# Shaping a nanobody interface with phosphoribosylanthranilate isomerase

The target is N-(5'-phosphoribosyl)anthranilate isomerase from Flavobacteriaceae, an enzyme of tryptophan biosynthesis. The site consists mostly of loops, which offer exposed backbone groups, nonpolar patches and positively charged side chains. The binder is a 112-residue nanobody, numbered sequentially rather than by an antibody scheme. Every structure and effect described here comes from computation, not measurement.

Target sequence: MKLKVCGMKYNPEEVAQLQPDYLGFIFWTPSSRFYDSDSIADVPKNIKKVGVFVDASIEGVFEKIETYELDGVQLHGNESPEFCRTLKEEFIPFRAQSRKKIATNSKEVSTAPDLTKLEIIKVFSIKNDFDFSVLSKYENVCDYFLFDTKGRLPGGNGYIFDWNILTDYPSTKPYFLSGGIGLDEVNSLRSFLDSPASKMCYAIDVNSKFESEPGLKKIQQLKEFKKLLSNNFQLKSDNS

Starting nanobody: EVQLVESGGGLVQAGGSLRLSCVASGITYVPELMAWYRQPPGNERDWVATIENDVLRYADSVKGRFTVSRDNAKNTLYLQMNSLEPEDTATYYCWDWDNLIWGQGTLVTVSS

Predicted structure:
Amino acid sequence: MKLKVCGMKYNPEEVAQLQPDYLGFIFWTPSSRFYDSDSIADVPKNIKKVGVFVDASIEGVFEKIETYELDGVQLHGNESPEFCRTLKEEFIPFRAQSRKKIATNSKEVSTAPDLTKLEIIKVFSIKNDFDFSVLSKYENVCDYFLFDTKGRLPGGNGYIFDWNILTDYPSTKPYFLSGGIGLDEVNSLRSFLDSPASKMCYAIDVNSKFESEPGLKKIQQLKEFKKLLSNNFQLKSDNS
Amino acid sequence: EVQLVESGGGLVQAGGSLRLSCVASGITYVPELMAWYRQPPGNERDWVATIENDVLRYADSVKGRFTVSRDNAKNTLYLQMNSLEPEDTATYYCWDWDNLIWGQGTLVTVSS
Repeated sequence: MKLKVCGMKYNPEEVAQLQPDYLGFIFWTPSSRFYDSDSIADVPKNIKKVGVFVDASIEGVFEKIETYELDGVQLHGNESPEFCRTLKEEFIPFRAQSRKKIATNSKEVSTAPDLTKLEIIKVFSIKNDFDFSVLSKYENVCDYFLFDTKGRLPGGNGYIFDWNILTDYPSTKPYFLSGGIGLDEVNSLRSFLDSPASKMCYAIDVNSKFESEPGLKKIQQLKEFKKLLSNNFQLKSDNS
Repeated sequence: EVQLVESGGGLVQAGGSLRLSCVASGITYVPELMAWYRQPPGNERDWVATIENDVLRYADSVKGRFTVSRDNAKNTLYLQMNSLEPEDTATYYCWDWDNLIWGQGTLVTVSS
């Protein structure tokens, strides 16, 4: 099971010390967690950097990939299957052109793969129910789905999504589970991860429940979360 | 089935005030993030203000003059616009993050 921590803004370096598998950076101006620094400094190369976009242009996405050296993109708006296909198909020529510029100006010997794959994550919001048939159009144009379980119930605070709806998940594509996951959800999350409903759950995505303010992560709470779920974050699939 | 309907737009003199409303119907939950955008004539939609849970954010051009708020019991988002300027003339749109939907818009015209 992989861990993604999204909404990096003020302390990505401190979060990186916890060795999550992914860090998420939001490039959508209306967000309180909008990442507006000129660079992403001091994040180890073994941690994948994911840019989060909402209905951005292809050109805007590529600009952020280049500027921040992103390993993946999270498409959190109304992006079409055609948008995802275009992004997937045009990335290879884009990366090749960028590498030509670097190679002509550098004496470095690279041992990294010459062609870095861009991970494409398409987001679907799930509240009370979900029509899984919409996923079929995305099967061949993204690498992962992300299910964002969120919203506040009337008269109240946020709600815990019933993850058992994922028992009906019809695909073999791996997905990220997201939405309102914090320390209070650990027992429910462990029950889900031990159930058949989690068969294709690749990663857990966390954000706002681990903050003192938007974009400032609570490191000790993230450590505690990893500790409480340590068996689930180990490579259990390797021991089958 | 979720719909957003804006109202409260109109003609106002520079220095005046207006309050916009956005009523959401078909919602069985409290939206996590709602926003106001505006589209000046012949231009793109620009972000104006966001309410994200209890966090309020504003574009620099409206900070100190506009206030976003909501009444969860009425499923209504508000934009209080004070000290209006001719540059605030636009169609104002409500946006719901959870459903990725727009309202139809309400026109605000600020005369000099």

Each round edits the parent sequence, meaning the best design so far.

## The tryptophan patch

Round 1 makes L33F in CDR1. Benchmarked against the parent sequence, the variant ranks lower for predicted binding. Binder L33 rests against target W28, and phenylalanine keeps that contact while also reaching target P30 and S31. The extra contact brings no benefit, perhaps because the rigid ring fits less comfortably.

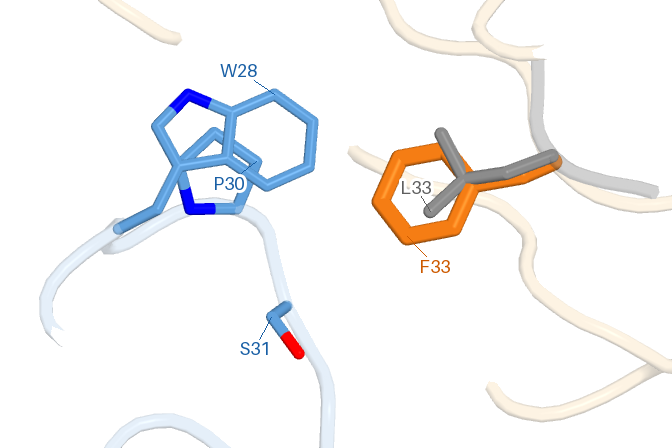
L33F beside target W28, P30 and S31, with the old side chain gray, the new one orange and target residues blue. Throughout, dashed lines are the polar contacts of just the one model drawn; the text counts only contacts that most of the models share.

Round 2 tries L33E, which the model estimates greatly diminishes binding. The nanobody can no longer be placed reliably on the target. A likely cause is the cost of burying a carboxylate where leucine covers target W28. L33 stays.

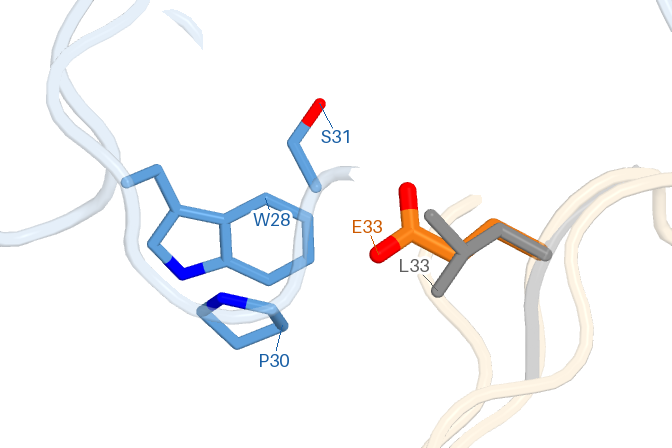
L33E laid onto the parent's pose, with target W28, P30 and S31.

## Loop backbones and the basic rim

In round 3, the CDR3 edit L100S is predicted to be highly detrimental to binding. Leucine lies against target G77 and N78, and its backbone hydrogen-bonds to N78. With serine, no dependable arrangement emerges. Serine has the same backbone groups, so the missing side-chain bulk is the likelier problem.

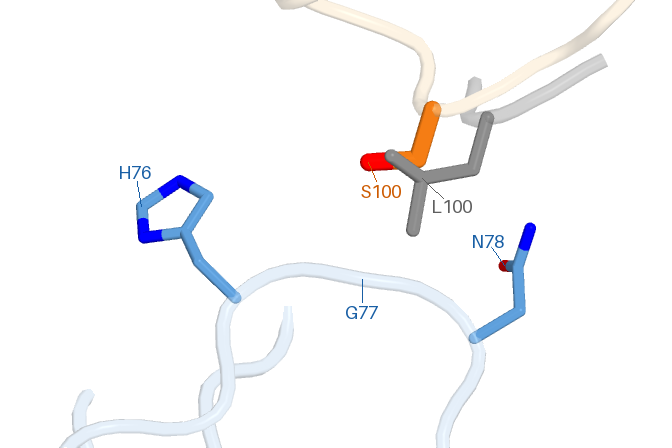
L100S with target H76, G77 and N78.

Round 4 introduces R57E in CDR2, and the variant is expected to associate far less readily than the parent sequence. Arginine hydrogen-bonds to the backbone of target T29, P30 and S31 and leans on S31 and S32. The variant's placement is uncertain, plausibly because glutamate cannot donate hydrogen bonds to backbone carbonyls.

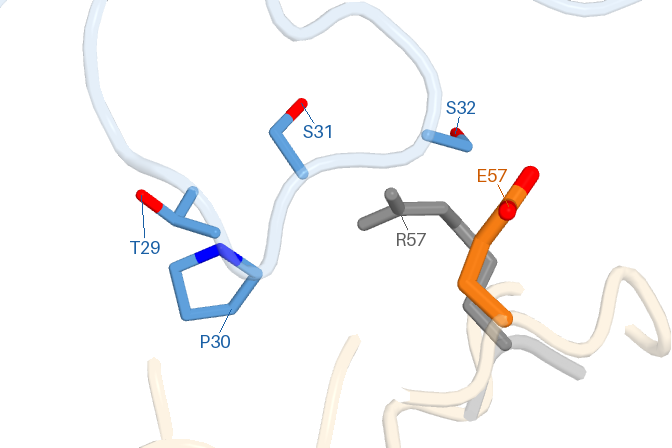
R57E with target T29, P30, S31 and S32.

Round 5 makes Y29K in CDR1, which ranks far below the parent sequence for predicted binding. Tyrosine sits against target K127 and R152, whereas lysine yields no trustworthy complex. Repulsion between neighboring positive charges is a reasonable explanation.

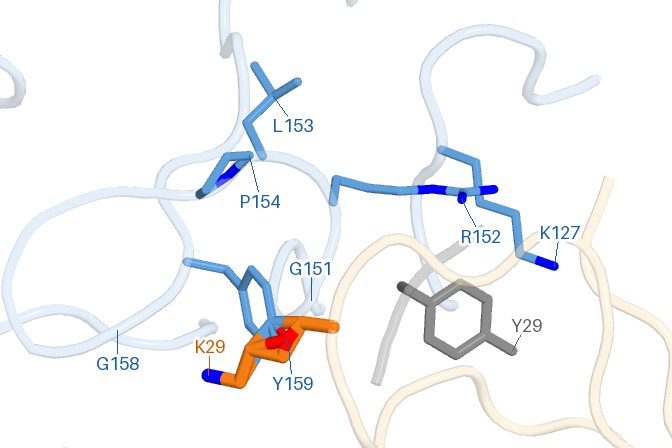
Y29K among target residues including K127, R152 and Y159.

For L100V in round 6, the model estimates weaker binding. Valine touches target H76, G77 and S125 but loses leucine's packing and backbone hydrogen bond with target N78. Elsewhere, binder Y37 gains contact with target W28, while binder R57 stops packing against target S31 and S32. The short, branched side chain may seat the nanobody differently.

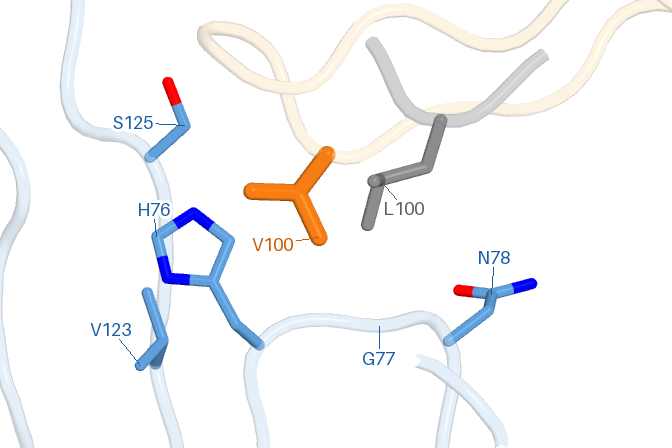
L100V with target H76, G77, N78, V123 and S125.

Round 7 pairs T50V in CDR2 with D98E in CDR3, a combination predicted to be very harmful to binding. Valine touches target P30 but lacks the hydroxyl that bonded to its backbone. Binder E98 gives up aspartate's packing and salt bridge with target K150 and bonds through its backbone to target S125. The nanobody shifts, and binder E52 and R57 lose hydrogen bonds too. Neither edit can be blamed alone.

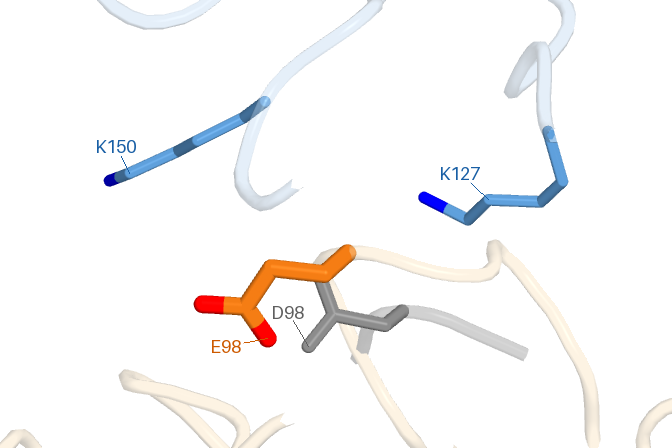
D98E with target K127 and K150.

Round 8 combines Y29N and L100M, and the variant is expected to associate less readily. Asparagine only grazes target R152, losing the ring's broad contact. Methionine leaves target G77 and N78 for H76 and the V123 to S125 stretch. Either change could account for the decline, and the starting design remains the parent sequence.

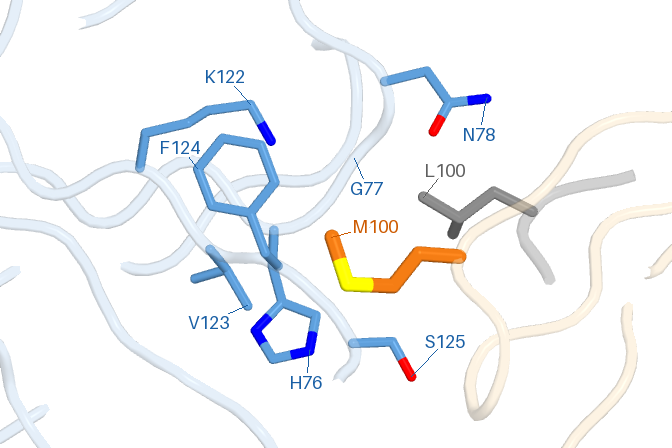
L100M with target H76 to N78 and K122 to S125.

## Charged and polar positions in CDR2 and CDR3

Round 9 makes L100K. Compared with the parent sequence, it ranks higher for predicted binding and is carried forward. Lysine preserves leucine's contacts with target G77 and N78, including the backbone hydrogen bond, and adds target H76. The gain comes although binder D98 loses its salt bridge to target K150. Valine and methionine also reach H76 but lose N78, which suggests that spanning both matters.

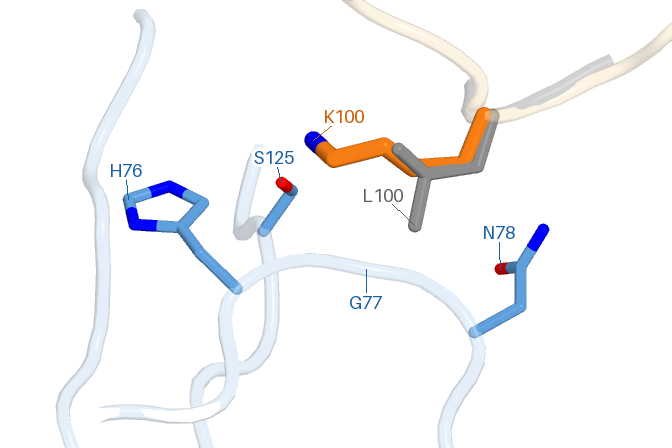
L100K with target H76, G77, N78 and S125.

Round 10 applies R57K and N99D, which the model estimates together boost binding. Lysine still donates hydrogen bonds to the backbone of target T29 and S31, though not P30. Aspartate turns a hydrogen bond with target K127 into a salt bridge. Meanwhile, binder D98 gains a backbone bond to target S125, and binder E32 loses its salt bridge to target K150. The new charge pair is a plausible source of the gain, but neither edit is tested alone. Both join the parent sequence.

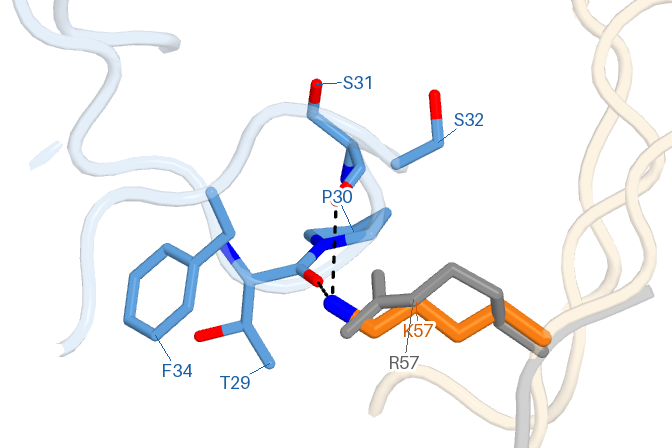
R57K with target T29, P30, S31, S32 and F34.

In round 11, N53D in CDR2 is predicted to be neutral for binding. Neither side chain makes lasting contact with the target, which may explain the indifference. Binder E32 regains its salt bridge to target K150 without evident benefit, and N53 stays.

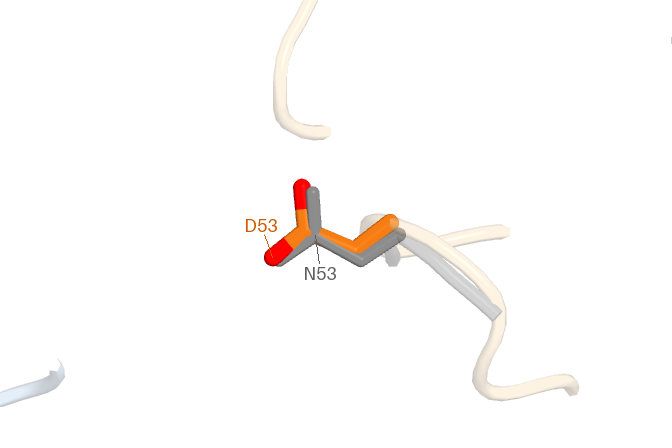
N53D, with no target residue close enough to be drawn.

Round 12 combines Y29F with the reversal K57R, giving a variant expected to associate about as readily as the parent sequence. The ring moves from target K127 to N128, G151 and R152. Arginine recovers its original contacts along target T29 to S32, but binder T50, V55 and D98 lose contacts. These changes may offset each other. Neither edit is kept.

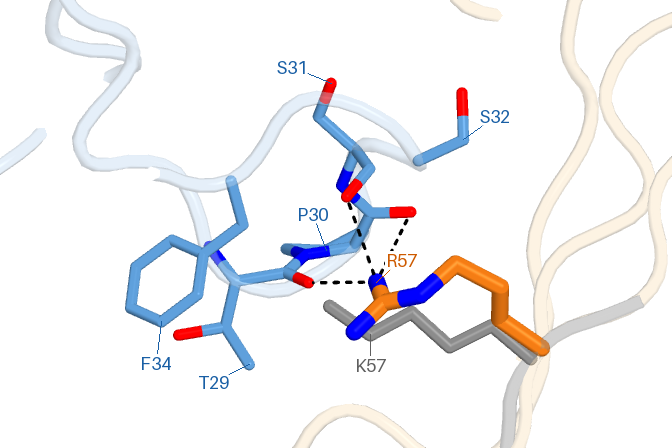
K57R with target T29, P30, S31, S32 and F34.

Round 13 makes D98N, which ranks about level with the parent sequence for predicted binding. In this parent, D98 again forms a salt bridge with target K150. Asparagine stays against K150 and hydrogen-bonds to its backbone instead, while the bond to target S125 disappears. The charge here therefore seems dispensable, although D98 is retained.

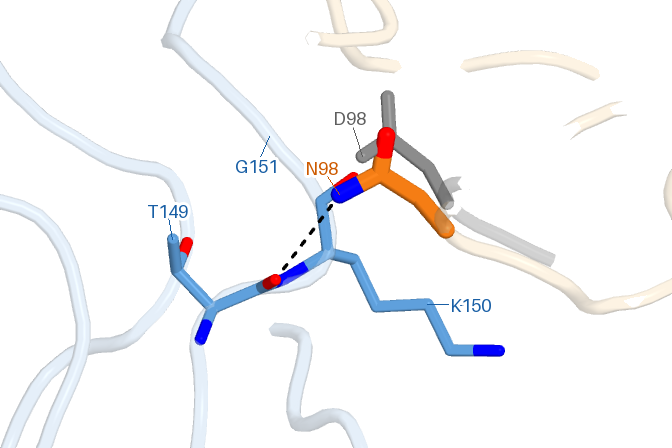
D98N with target T149, K150 and G151.

## CDR3 over the nonpolar patch

For W95M in round 14, the model estimates essentially unchanged binding. Tryptophan touches target W28 and V54, while methionine touches only W28. A flexible nonpolar side chain apparently suffices, but the edit is not adopted.

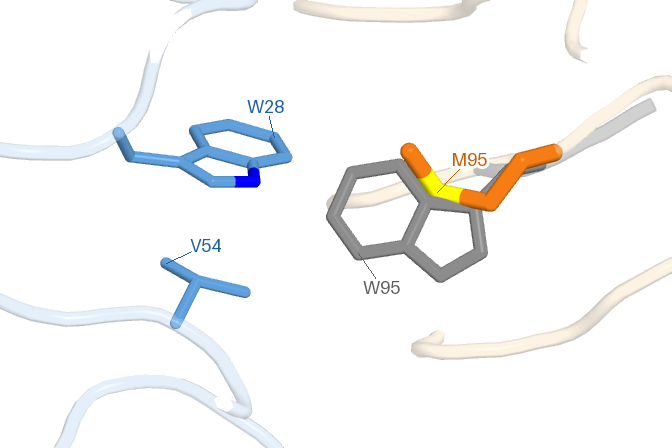
W95M with target W28 and V54.

Applied in round 15, W97Q is predicted to benefit binding, and it enters the parent sequence. Glutamine keeps tryptophan's contacts with target W28 and V54 and replaces packing against target H76 with a hydrogen bond to its backbone. Binder K100 also gains a hydrogen bond to target S125, although binder W95 loses target V54. The slimmer amide may suit a spot where nonpolar surface borders exposed backbone.

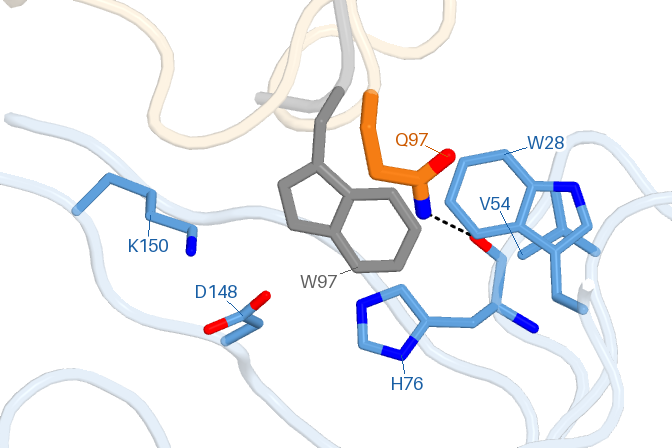
W97Q with target W28, V54, H76, D148 and K150.

## The CDR1 flank

Round 16 pairs E32Q with L33V, and the variant is expected to associate less readily. Binder E32 only brushes target K150, and glutamine has no stable partner. Valine still meets target W28, but binder V30 and V55 lose contact with target P154 and S32, respectively. A preference for leucine's shape would fit the earlier results at position 33, though E32Q may contribute. Both edits are dropped.

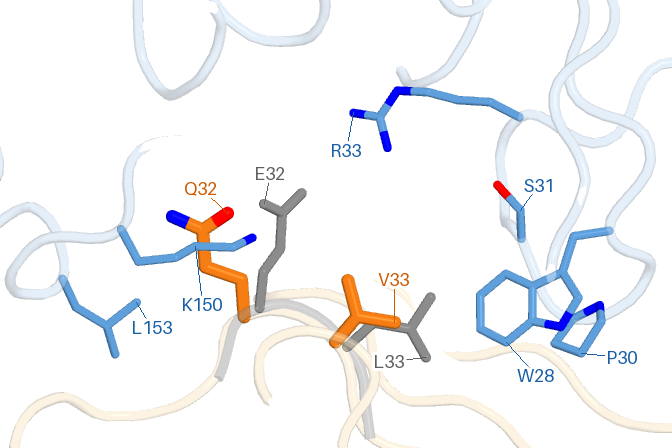
L33V and E32Q with target W28, P30, S31, R33, K150 and L153.

Round 17 tests Y29F alone, and it ranks about equally with the parent sequence for predicted binding. Phenylalanine keeps tyrosine's contacts with target K127, K150 and L153 and adds G151, R152 and Y159. The hydroxyl appears unnecessary, but the wider contact brings no advantage, so Y29 stays.

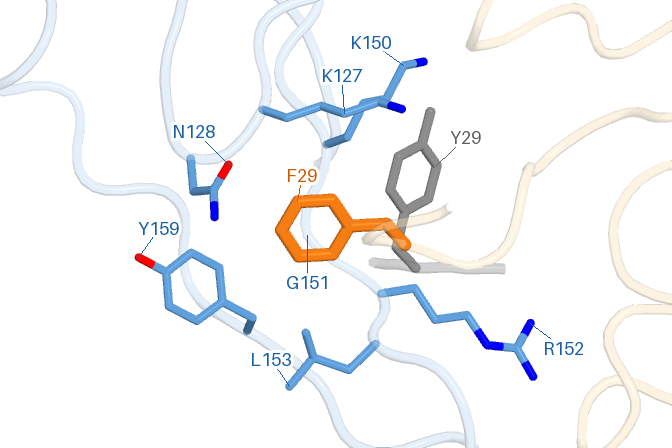
Y29F among target residues including K127, K150, R152, L153 and Y159.

## The whole interface

The best design carries R57K, W97Q, N99D and L100K. It ranks far above the start for predicted binding, and its interface is modelled with confidence.

Final sequence: EVQLVESGGGLVQAGGSLRLSCVASGITYVPELMAWYRQPPGNERDWVATIENDVLKYADSVKGRFTVSRDNAKNTLYLQMNSLEPEDTATYYCWDQDDKIWGQGTLVTVSS

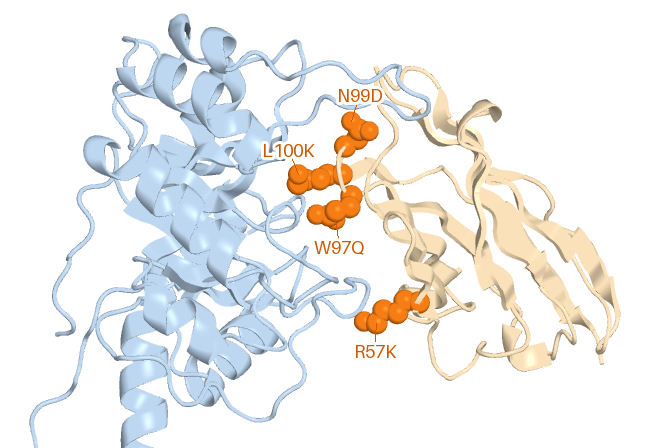
The final complex, with the target pale blue, the binder pale orange and side chains that differ from the start as orange spheres.

The predictions favor a binder that covers target W28 and satisfies the surrounding loop backbones. Against W28, they prefer leucine at binder position 33, accept tryptophan or methionine at 95, and favor glutamine over tryptophan at 97. Along target T29 to R33, the favored designs keep binder W47 for packing, T50 and E52 for polar contacts, and a long hydrogen-bond donor, lysine or arginine, at 57. At binder position 100, lysine spanning target H76 to N78 fares best.

Facing target K127 and K150, the predictions favor an aromatic ring at binder position 29, aspartate or asparagine at 98, and probably aspartate at 99. They disfavor glutamate at binder positions 33 and 57, lysine at 29, short side chains at 100, and T50V combined with D98E.